Engineer: A tryptophan in a surface loop marks this site on the AMP-binding enzyme C-terminal domain-containing protein from an Actinomycetes bacterium. The target sequence is: MDRESDMILSGGVNIYPREIEDALLLHPEIVEVAVVGRPSREWGEEVVAYVVTNSSRPVEQLVAEAIGDVAPYKRPRQTFLVESLPRNSTGKLLKRELRDQAAATGTTPEVSA

The binder is an antibody Fv, numbered sequentially along each chain, and it starts as: VH: EVQLVESGGGLVQPGGSLRLSCAASEFTISDYFMSWVRQAPGKGLEWVSVIAPGGLTNYADSVKGRFTISRDSSKNTLYLQMNSLRAEDTAVYYCARQDEFLHFDYWGQGTLVTVSS VL: DIQMTQPPSPLFASVGDRVTITCRASQSIVSFLAWYQQKPGKAPKLLIYKASSLQSGVPSRFSGSGSETEFTLTISSLQPDDFATYYCQQGESLLSTFGQGTKVEIK

Here is the predicted structure of the unmutated complex.
Amino acid sequence: MDRESDMILSGGVNIYPREIEDALLLHPEIVEVAVVGRPSREWGEEVVAYVVTNSSRPVEQLVAEAIGDVAPYKRPRQTFLVESLPRNSTGKLLKRELRDQAAATGTTPEVSA
Amino acid sequence: EVQLVESGGGLVQPGGSLRLSCAASEFTISDYFMSWVRQAPGKGLEWVSVIAPGGLTNYADSVKGRFTISRDSSKNTLYLQMNSLRAEDTAVYYCARQDEFLHFDYWGQGTLVTVSS
Amino acid sequence: DIQMTQPPSPLFASVGDRVTITCRASQSIVSFLAWYQQKPGKAPKLLIYKASSLQSGVPSRFSGSGSETEFTLTISSLQPDDFATYYCQQGESLLSTFGQGTKVEIK
Repeated sequence: MDRESDMILSGGVNIYPREIEDALLLHPEIVEVAVVGRPSREWGEEVVAYVVTNSSRPVEQLVAEAIGDVAPYKRPRQTFLVESLPRNSTGKLLKRELRDQAAATGTTPEVSA
Repeated sequence: EVQLVESGGGLVQPGGSLRLSCAASEFTISDYFMSWVRQAPGKGLEWVSVIAPGGLTNYADSVKGRFTISRDSSKNTLYLQMNSLRAEDTAVYYCARQDEFLHFDYWGQGTLVTVSS
Repeated sequence: DIQMTQPPSPLFASVGDRVTITCRASQSIVSFLAWYQQKPGKAPKLLIYKASSLQSGVPSRFSGSGSETEFTLTISSLQPDDFATYYCQQGESLLSTFGQGTKVEIK
């Protein structure tokens, strides 16, 4: 099965990070965002967000305001407040580094049959 | 209209096995989160197991290791294999479809499983 | 696991009464709360999804409200067909959970 490297399979549903990133970036207090997947016992893979803000408010509150009531399998299950996103010398976002960080925080799905 | 029809219930002794079936019509079962939900006589609803569109499964702790949810897309049918049955597994078992918010929008009529010596 | 609590007991009411049934979650479930009606010998029927959205074919006397951890089902004017057991259910987790049910009985 061919899967784009950025796609997240949450509960077996294809999630494109750009969809969620675009929604989050509409929030005036969210400056930068990167959305990646991580291993999840419950979902197989789950959505997480790395967020840069210009606000002192809790980042989870900003994300909740921005994302609304989208389907549970599309919601970021954890949001990481960061001072900056990793980029190479040309300014390209290094999502692989974020996926590796996120993978360390995830859980392994239990397979029963 | 969407229909879910369960079958395979019956009387079984403790330690026995039983397989429940749920035939779906008017929708493709593999496109949805599908669950089994049970209700012991005179008791409330208890979620048992789910299978996701991509095949990921989850189970209630009370049945984990004994029950297996599965589906056959060619027959548009959901299954629940129940092994090592106990008296406390006695219940009406419902097949239910979940909407995109994981609420149960369609239910079958239920099939009774009785575990008794 | 997310625990769903409905206050225990039969709720006694008369036709025409405004009936309110509450449901509390042990942690935030955002708005992923459904209400079901069940009559004896029948499968549950979805009434309200996403806390406040009325399922197709459900009478407008039913309404839902609440968010996060506290939710309410309201029947604005109880009808004879509404004597039943009502369950709340959270859809925030794939490990779904129900409240224990609230039976509405004739006073």

Analyst: That tryptophan is W43. Every structure and binding outcome here comes from computational prediction, not measurement. Binder residues carry a VH or VL label, and the reference is the best design so far. At the start, VH L56, VH L102 and VL L94 gather around target W43. VH F33 and VH A52 meet target G11, while VL F32 lies against target P72 and R75.

Engineer: Tell me what VH F101G does to affinity for the target.

Analyst: It lowers predicted affinity sharply. VH F101, in CDR-H3, rests against target A71, and with glycine the candidate has no reliable binding pose. Removing the ring probably costs both nonpolar contact and loop rigidity.

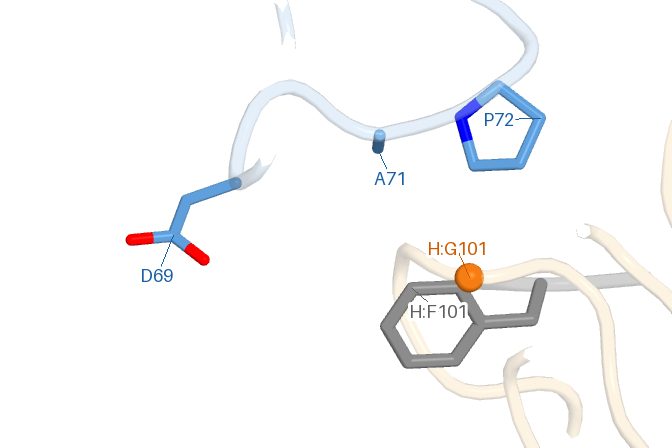
VH F101G near target D69, A71 and P72, with the old side chain gray, the new one orange and target residues blue. These views use one predicted model apiece and draw its polar contacts as dashes; some don't hold up in repeat predictions, and the text doesn't count them.

Engineer: Relative to the reference, is VH L56A a tighter or a looser binder?

Analyst: Looser, by prediction. This CDR-H2 leucine covers target W43 and G44, and the alanine candidate cannot be placed with confidence. A methyl group is probably too short to cover the tryptophan.

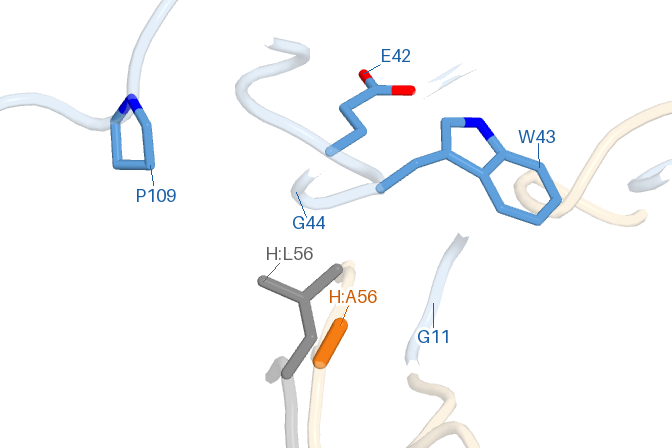
VH L56A with target G11, E42, W43 and G44.

Engineer: Does VH Y59A + VH L102I hold on more tightly?

Analyst: Seemingly not; its modelled grip loosens greatly, and its pose is uncertain. VH Y59 has no steady target contact, whereas VH L102 touches target W43 and P72. Isoleucine's earlier branch may fit badly there, or the tyrosine may support CDR-H2; the pair leaves this open.

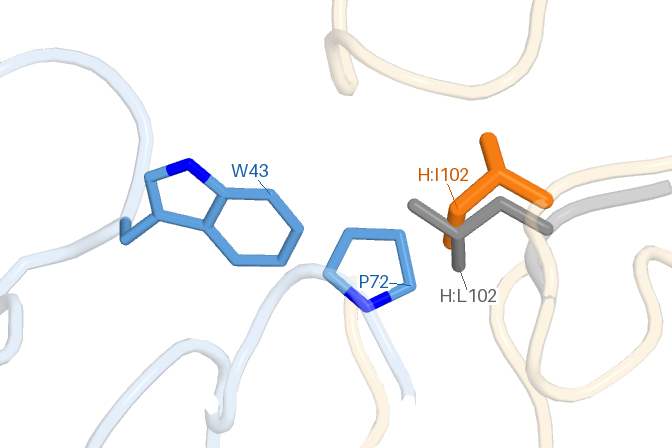
VH L102I with target W43 and P72.

Engineer: Could you check whether VH E100L gives the target a stronger partner?

Analyst: No, a much weaker one is predicted. This CDR-H3 glutamate only grazes target A71, P72 and Y73, yet leucine leaves no dependable pose. Such faint contacts do not explain the loss.

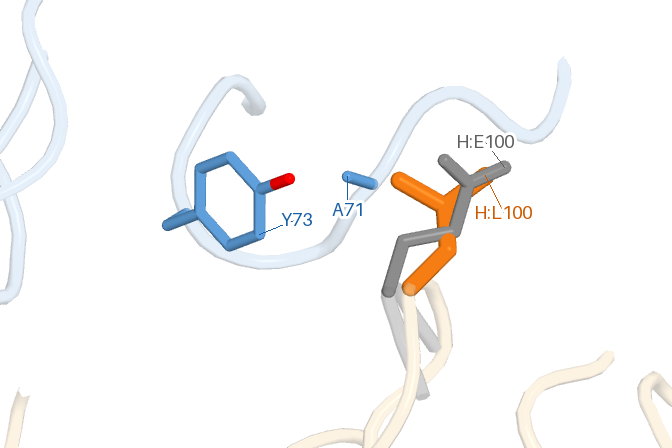
VH E100L laid onto the earlier design's pose, with target A71 and Y73.

Engineer: If we swap in VL S31N, does the binder hold on any differently?

Analyst: Not really; the computed hold is about the same. Both small polar residues just brush target D69 from CDR-L1. The starting design remains the reference.

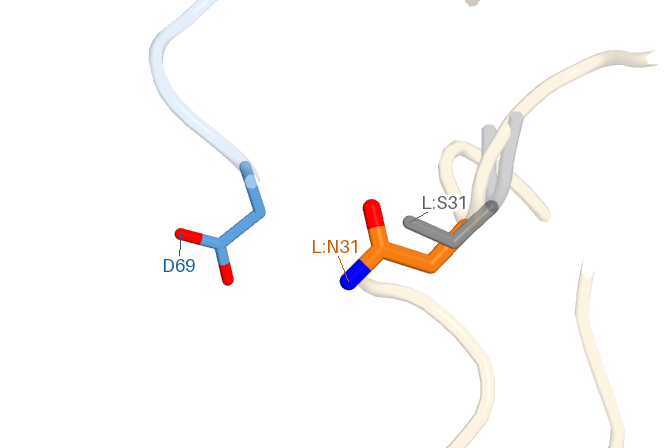
VL S31N beside target D69.

Engineer: Would VH A52V outcompete the reference?

Analyst: Yes, the prediction is that it would, and it becomes the reference. Both residues sit against target G11 from CDR-H2. Glycine leaves its backbone exposed, so valine's extra methyl groups may fill the space beside it more snugly.

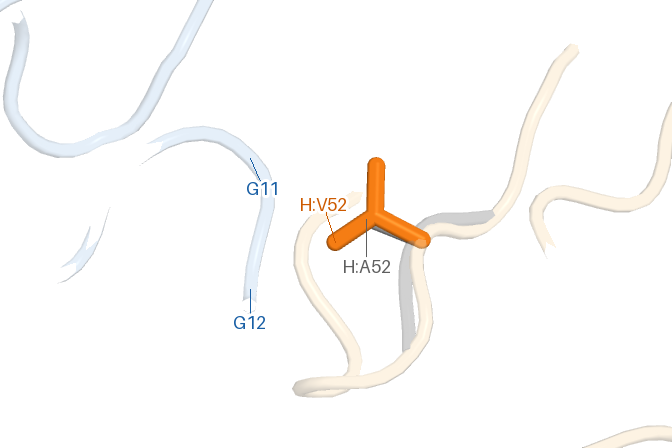
VH A52V with target G11 and G12.

Engineer: What does VL G91R do to affinity?

Analyst: It lowers computed affinity severely. The CDR-L3 glycine lies at the fringe of target P72, and the arginine candidate finds no convincing pose. There may be no room for a long, charged side chain, or the loop may need glycine's backbone freedom.

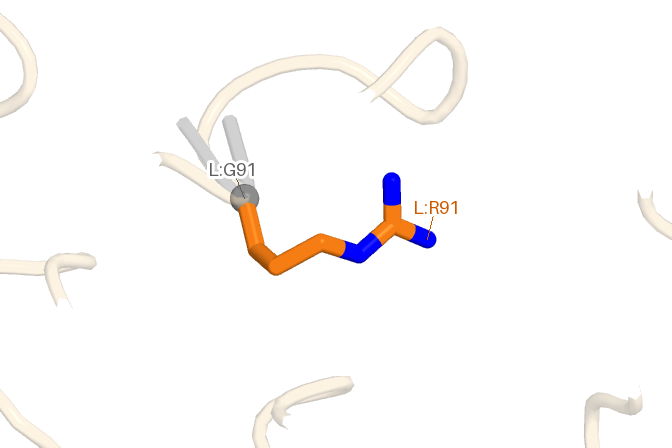
A close-up of VL G91R.

Engineer: Is VH P53L tighter or looser than the reference?

Analyst: Tighter in the prediction, so it is carried forward with VH A52V. Proline only skims target G11 and G12. Leucine lies against G12, and its backbone hydrogen-bonds to that of G11. Proline lacks an amide hydrogen, so replacing it plausibly lets CDR-H2 pair with this glycine loop.

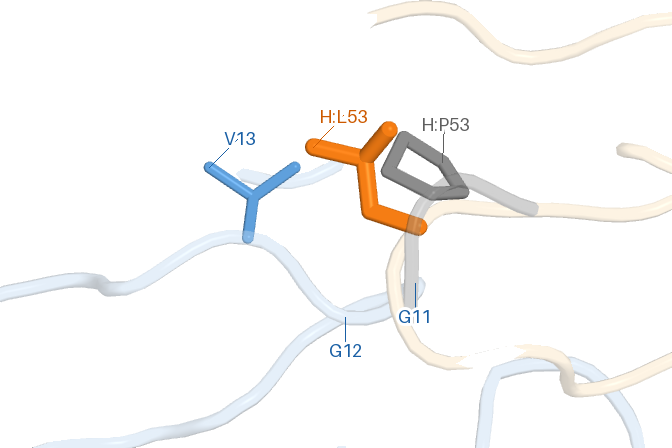
VH P53L with target G11, G12 and V13.

Engineer: Does VH N58L grip the target more tightly?

Analyst: Seemingly not; its predicted grip loosens. Asparagine in CDR-H2 hydrogen-bonds to the backbone of target E42, while leucine merely leans on that residue. The VH L53 bond to target G11 and VL K50 packing against target D69 also go. Nonpolar contact seems a poor replacement for this polar link.

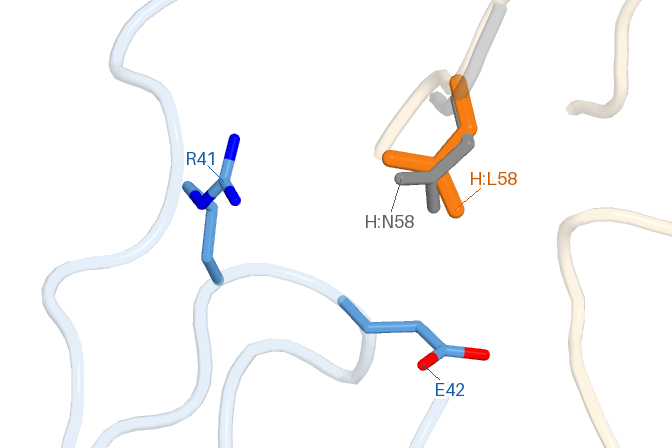
VH N58L with target R41 and E42.

Engineer: Does VH V52N + VL F32V give the target a stronger partner?

Analyst: No, a far weaker one, as modelled. VH N52 stays against target G11 and adds a hydrogen bond to its backbone. VL V32 keeps target P72 but gives up the ring's contacts with D69, V70 and R75. VL V30 and VL K50 lose packing too, though VH F101 gains target V70. Burying a polar amide or shrinking the CDR-L1 surface could each be responsible.

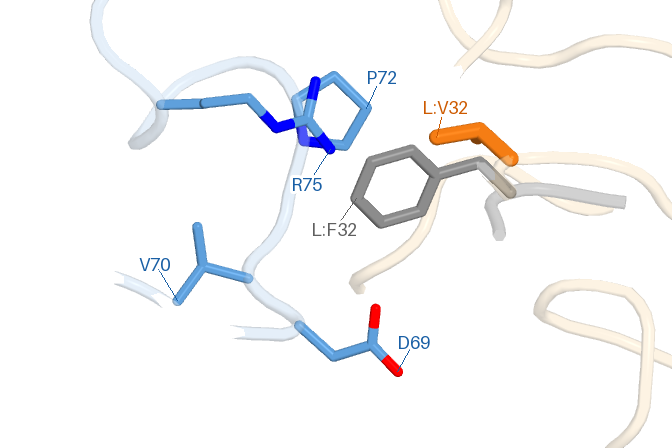
VL F32V with target D69, V70, P72 and R75.

Engineer: With VL V30F + VL F32I swapped in, does the hold change?

Analyst: Yes, it is predicted to hold on better, and both substitutions join the reference. VL F30 lies against target R75, as valine does, while VL I32 keeps only target P72. New packing joins VH E100 to target A71, VH F101 to target V70 and VL E92 to target R75, although VL K50 loses target D69, salt bridge included. An aromatic ring suits arginine's flat end, and relocating the ring may let the neighbouring loops settle closer, but neither substitution earns the credit alone.

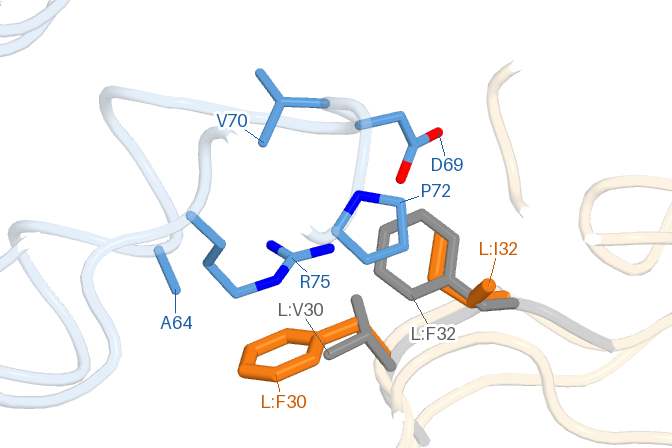
VL V30F + VL F32I with target D69, V70, P72 and R75.

Engineer: Would VH G55D outcompete the reference?

Analyst: Plausibly not; they look evenly matched in the prediction, so glycine stays. Neither residue makes lasting contact with the target from this CDR-H2 position.

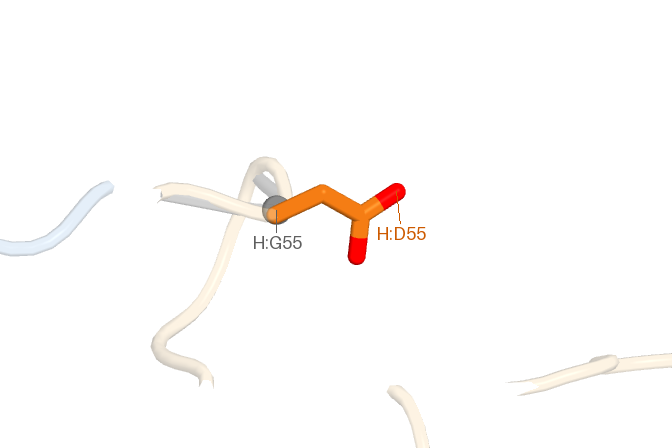
A close-up of VH G55D.

Engineer: Tell me what VH F33L + VL F30R does to affinity.

Analyst: It lowers expected affinity greatly. VH F33 in CDR-H1 covers target G11 and V13, whereas leucine hardly reaches G11. VL R30 hydrogen-bonds to the backbone of target G68 and V70 but puts a positive charge against target R75. VH L53 loses its bond to target G11 and its contact with V13, and VH E100 leaves target A71. Lost packing and charge repulsion may both contribute.

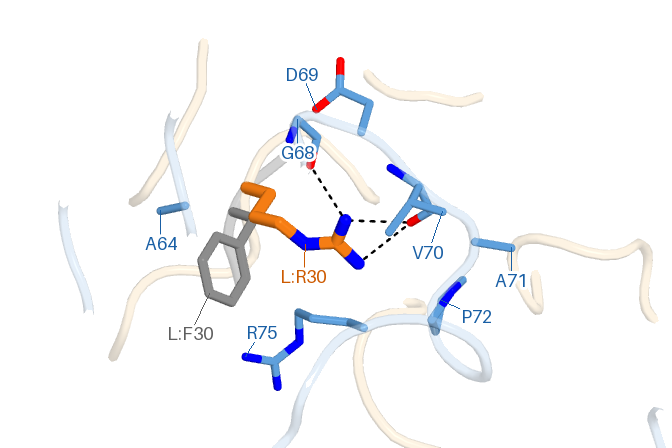
VL F30R with target G68, V70 and R75.

Engineer: Is VL E92D a tighter or a looser binder?

Analyst: Neither; predicted affinity roughly matches the reference. The shorter CDR-L3 acid keeps the salt bridges to target R75 and R77, losing packing on R75 but adding a backbone hydrogen bond to R77. Glutamate stays.

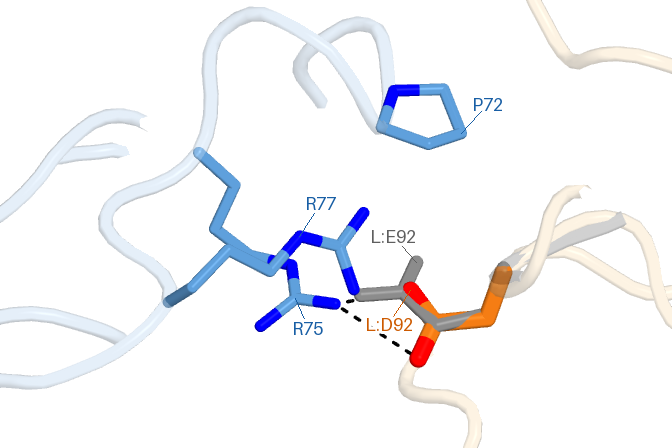
VL E92D with target P72, R75 and R77.

Engineer: Does VL E92N hold on more tightly?

Analyst: Seemingly not; its modelled grip stays similar, and the reference stands. Asparagine gives up the salt bridges to target R75 and R77 and makes a backbone hydrogen bond to R77. The charge appears dispensable, perhaps because pairing it barely repays the cost of shedding water.

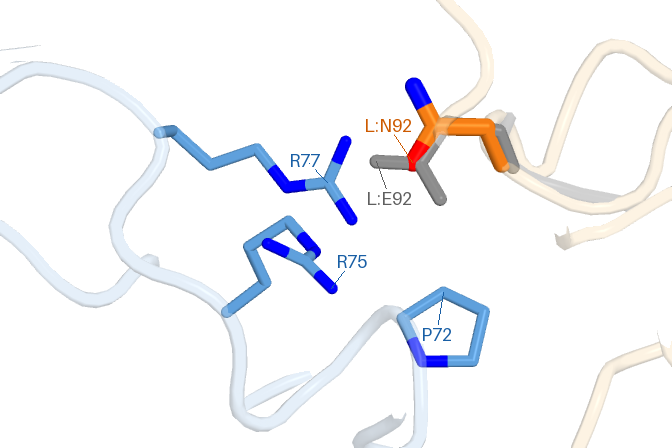
VL E92N with target P72, R75 and R77.

Engineer: Could you check whether VH V52A + VL I32F makes a stronger partner?

Analyst: No, a weaker one is predicted. Both restore starting residues. VH A52 still touches target G11, VL F32 reaches target R75 as well as P72, and VH L56 regains target G44. However, VH E100, VH F101 and VL E92 lose their packing on target A71, V70 and R75, respectively. The result fits valine's earlier advantage, and the restored ring may also crowd its neighbours, but their shares are unknown.

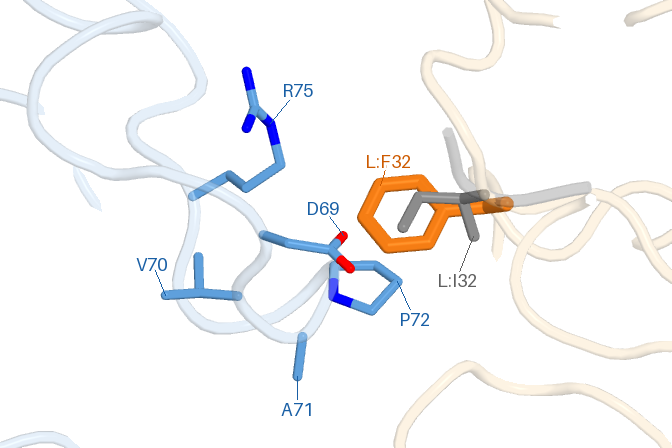
VL I32F with target V70, A71, P72 and R75.

Engineer: If we swap in VH V52L, is the hold any different?

Analyst: Not really; it is computed to be much the same, so valine stays. Leucine keeps target G11 and reaches W43, which VH F33 now touches too. Meanwhile VH L102 leaves target W43, and VL S93 and VL L94 lose their hydrogen bonds to target E42. The gains and losses may cancel.

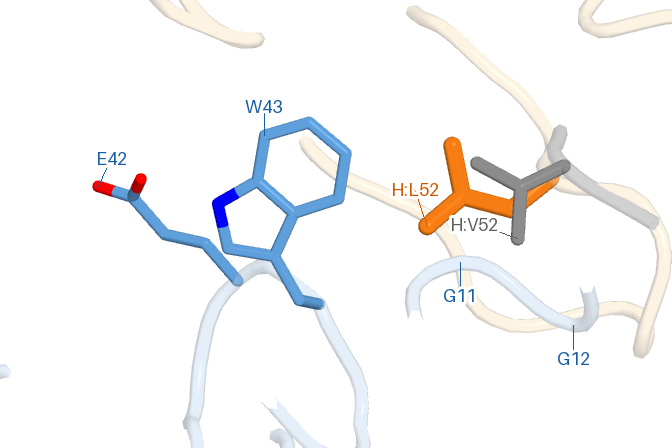
VH V52L with target G11, G12, E42 and W43.

Engineer: Would VH T57I + VL F30L outcompete the reference?

Analyst: No, it is predicted to lose by a wide margin. VH T57 in CDR-H2 touches and hydrogen-bonds to target S112, while isoleucine, lacking a hydroxyl, has no stable contact. VL L30 still meets target R75, but VH L53 loses its bond to target G11, VH E100 leaves target A71 and VL I32 leaves target P72. The missing hydroxyl, the missing ring or both could be the cause.

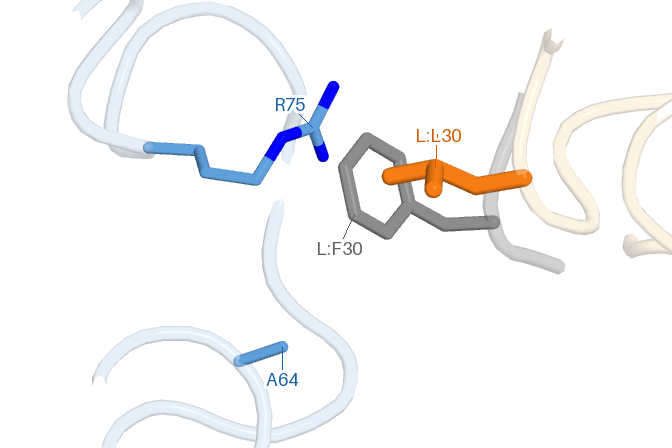
VL F30L with target A64 and R75.

Engineer: Which design comes out best overall?

Analyst: The one carrying VH A52V + VH P53L + VL V30F + VL F32I, which has a confidently modelled interface and is predicted to bind far better than the start. Its sequence is: VH: EVQLVESGGGLVQPGGSLRLSCAASEFTISDYFMSWVRQAPGKGLEWVSVIVLGGLTNYADSVKGRFTISRDSSKNTLYLQMNSLRAEDTAVYYCARQDEFLHFDYWGQGTLVTVSS VL: DIQMTQPPSPLFASVGDRVTITCRASQSIFSILAWYQQKPGKAPKLLIYKASSLQSGVPSRFSGSGSETEFTLTISSLQPDDFATYYCQQGESLLSTFGQGTKVEIK

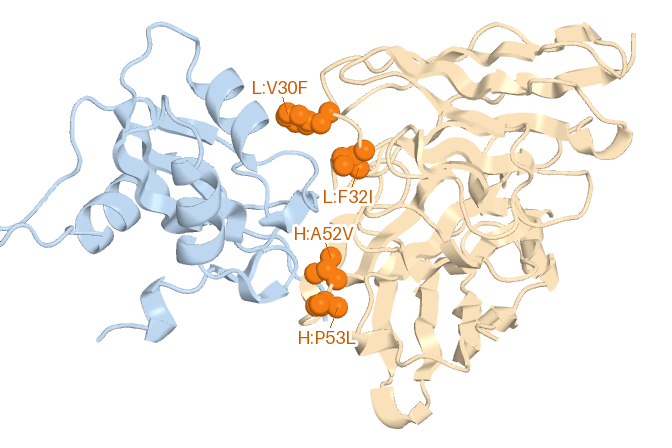
The whole final complex, with the target pale blue, the binder pale orange and side chains that differ from the start as orange spheres.

Engineer: What does this target want from a binder?

Analyst: The predictions favor close nonpolar cover over target G11, G12 and V13. That means valine or leucine at VH 52, leucine at VH 53 with its backbone free to hydrogen-bond, and probably the ring of VH F33. Around target W43 they favor keeping the leucines at VH 56, VH 102 and VL 94, although the last is supported by contacts alone.

Along target V70, A71, P72 and R75, they favor VH E100 and VH F101, together with the pairing of aromatic VL F30 and branched VL I32. Polar links complete the modelled interface: VH N58 and VL S93 to target E42, VH T57 to target S112, and the framework residue VH K64 to target E110. VL 92 accepts either acid or asparagine, VL 31 tolerates asparagine and VH 55 tolerates aspartate.

The predictions argue against trimming VH L56 or VH F101, putting leucine in place of VH N58 or VH E100, and putting arginine at VL 91. With less certainty, since the evidence comes from paired substitutions, they also disfavor asparagine at VH 52, isoleucine at VH 57 or VH 102, alanine at VH 59, valine at VL 32, and giving up the ring at VH 33 or VL 30, including for a positive charge beside target R75.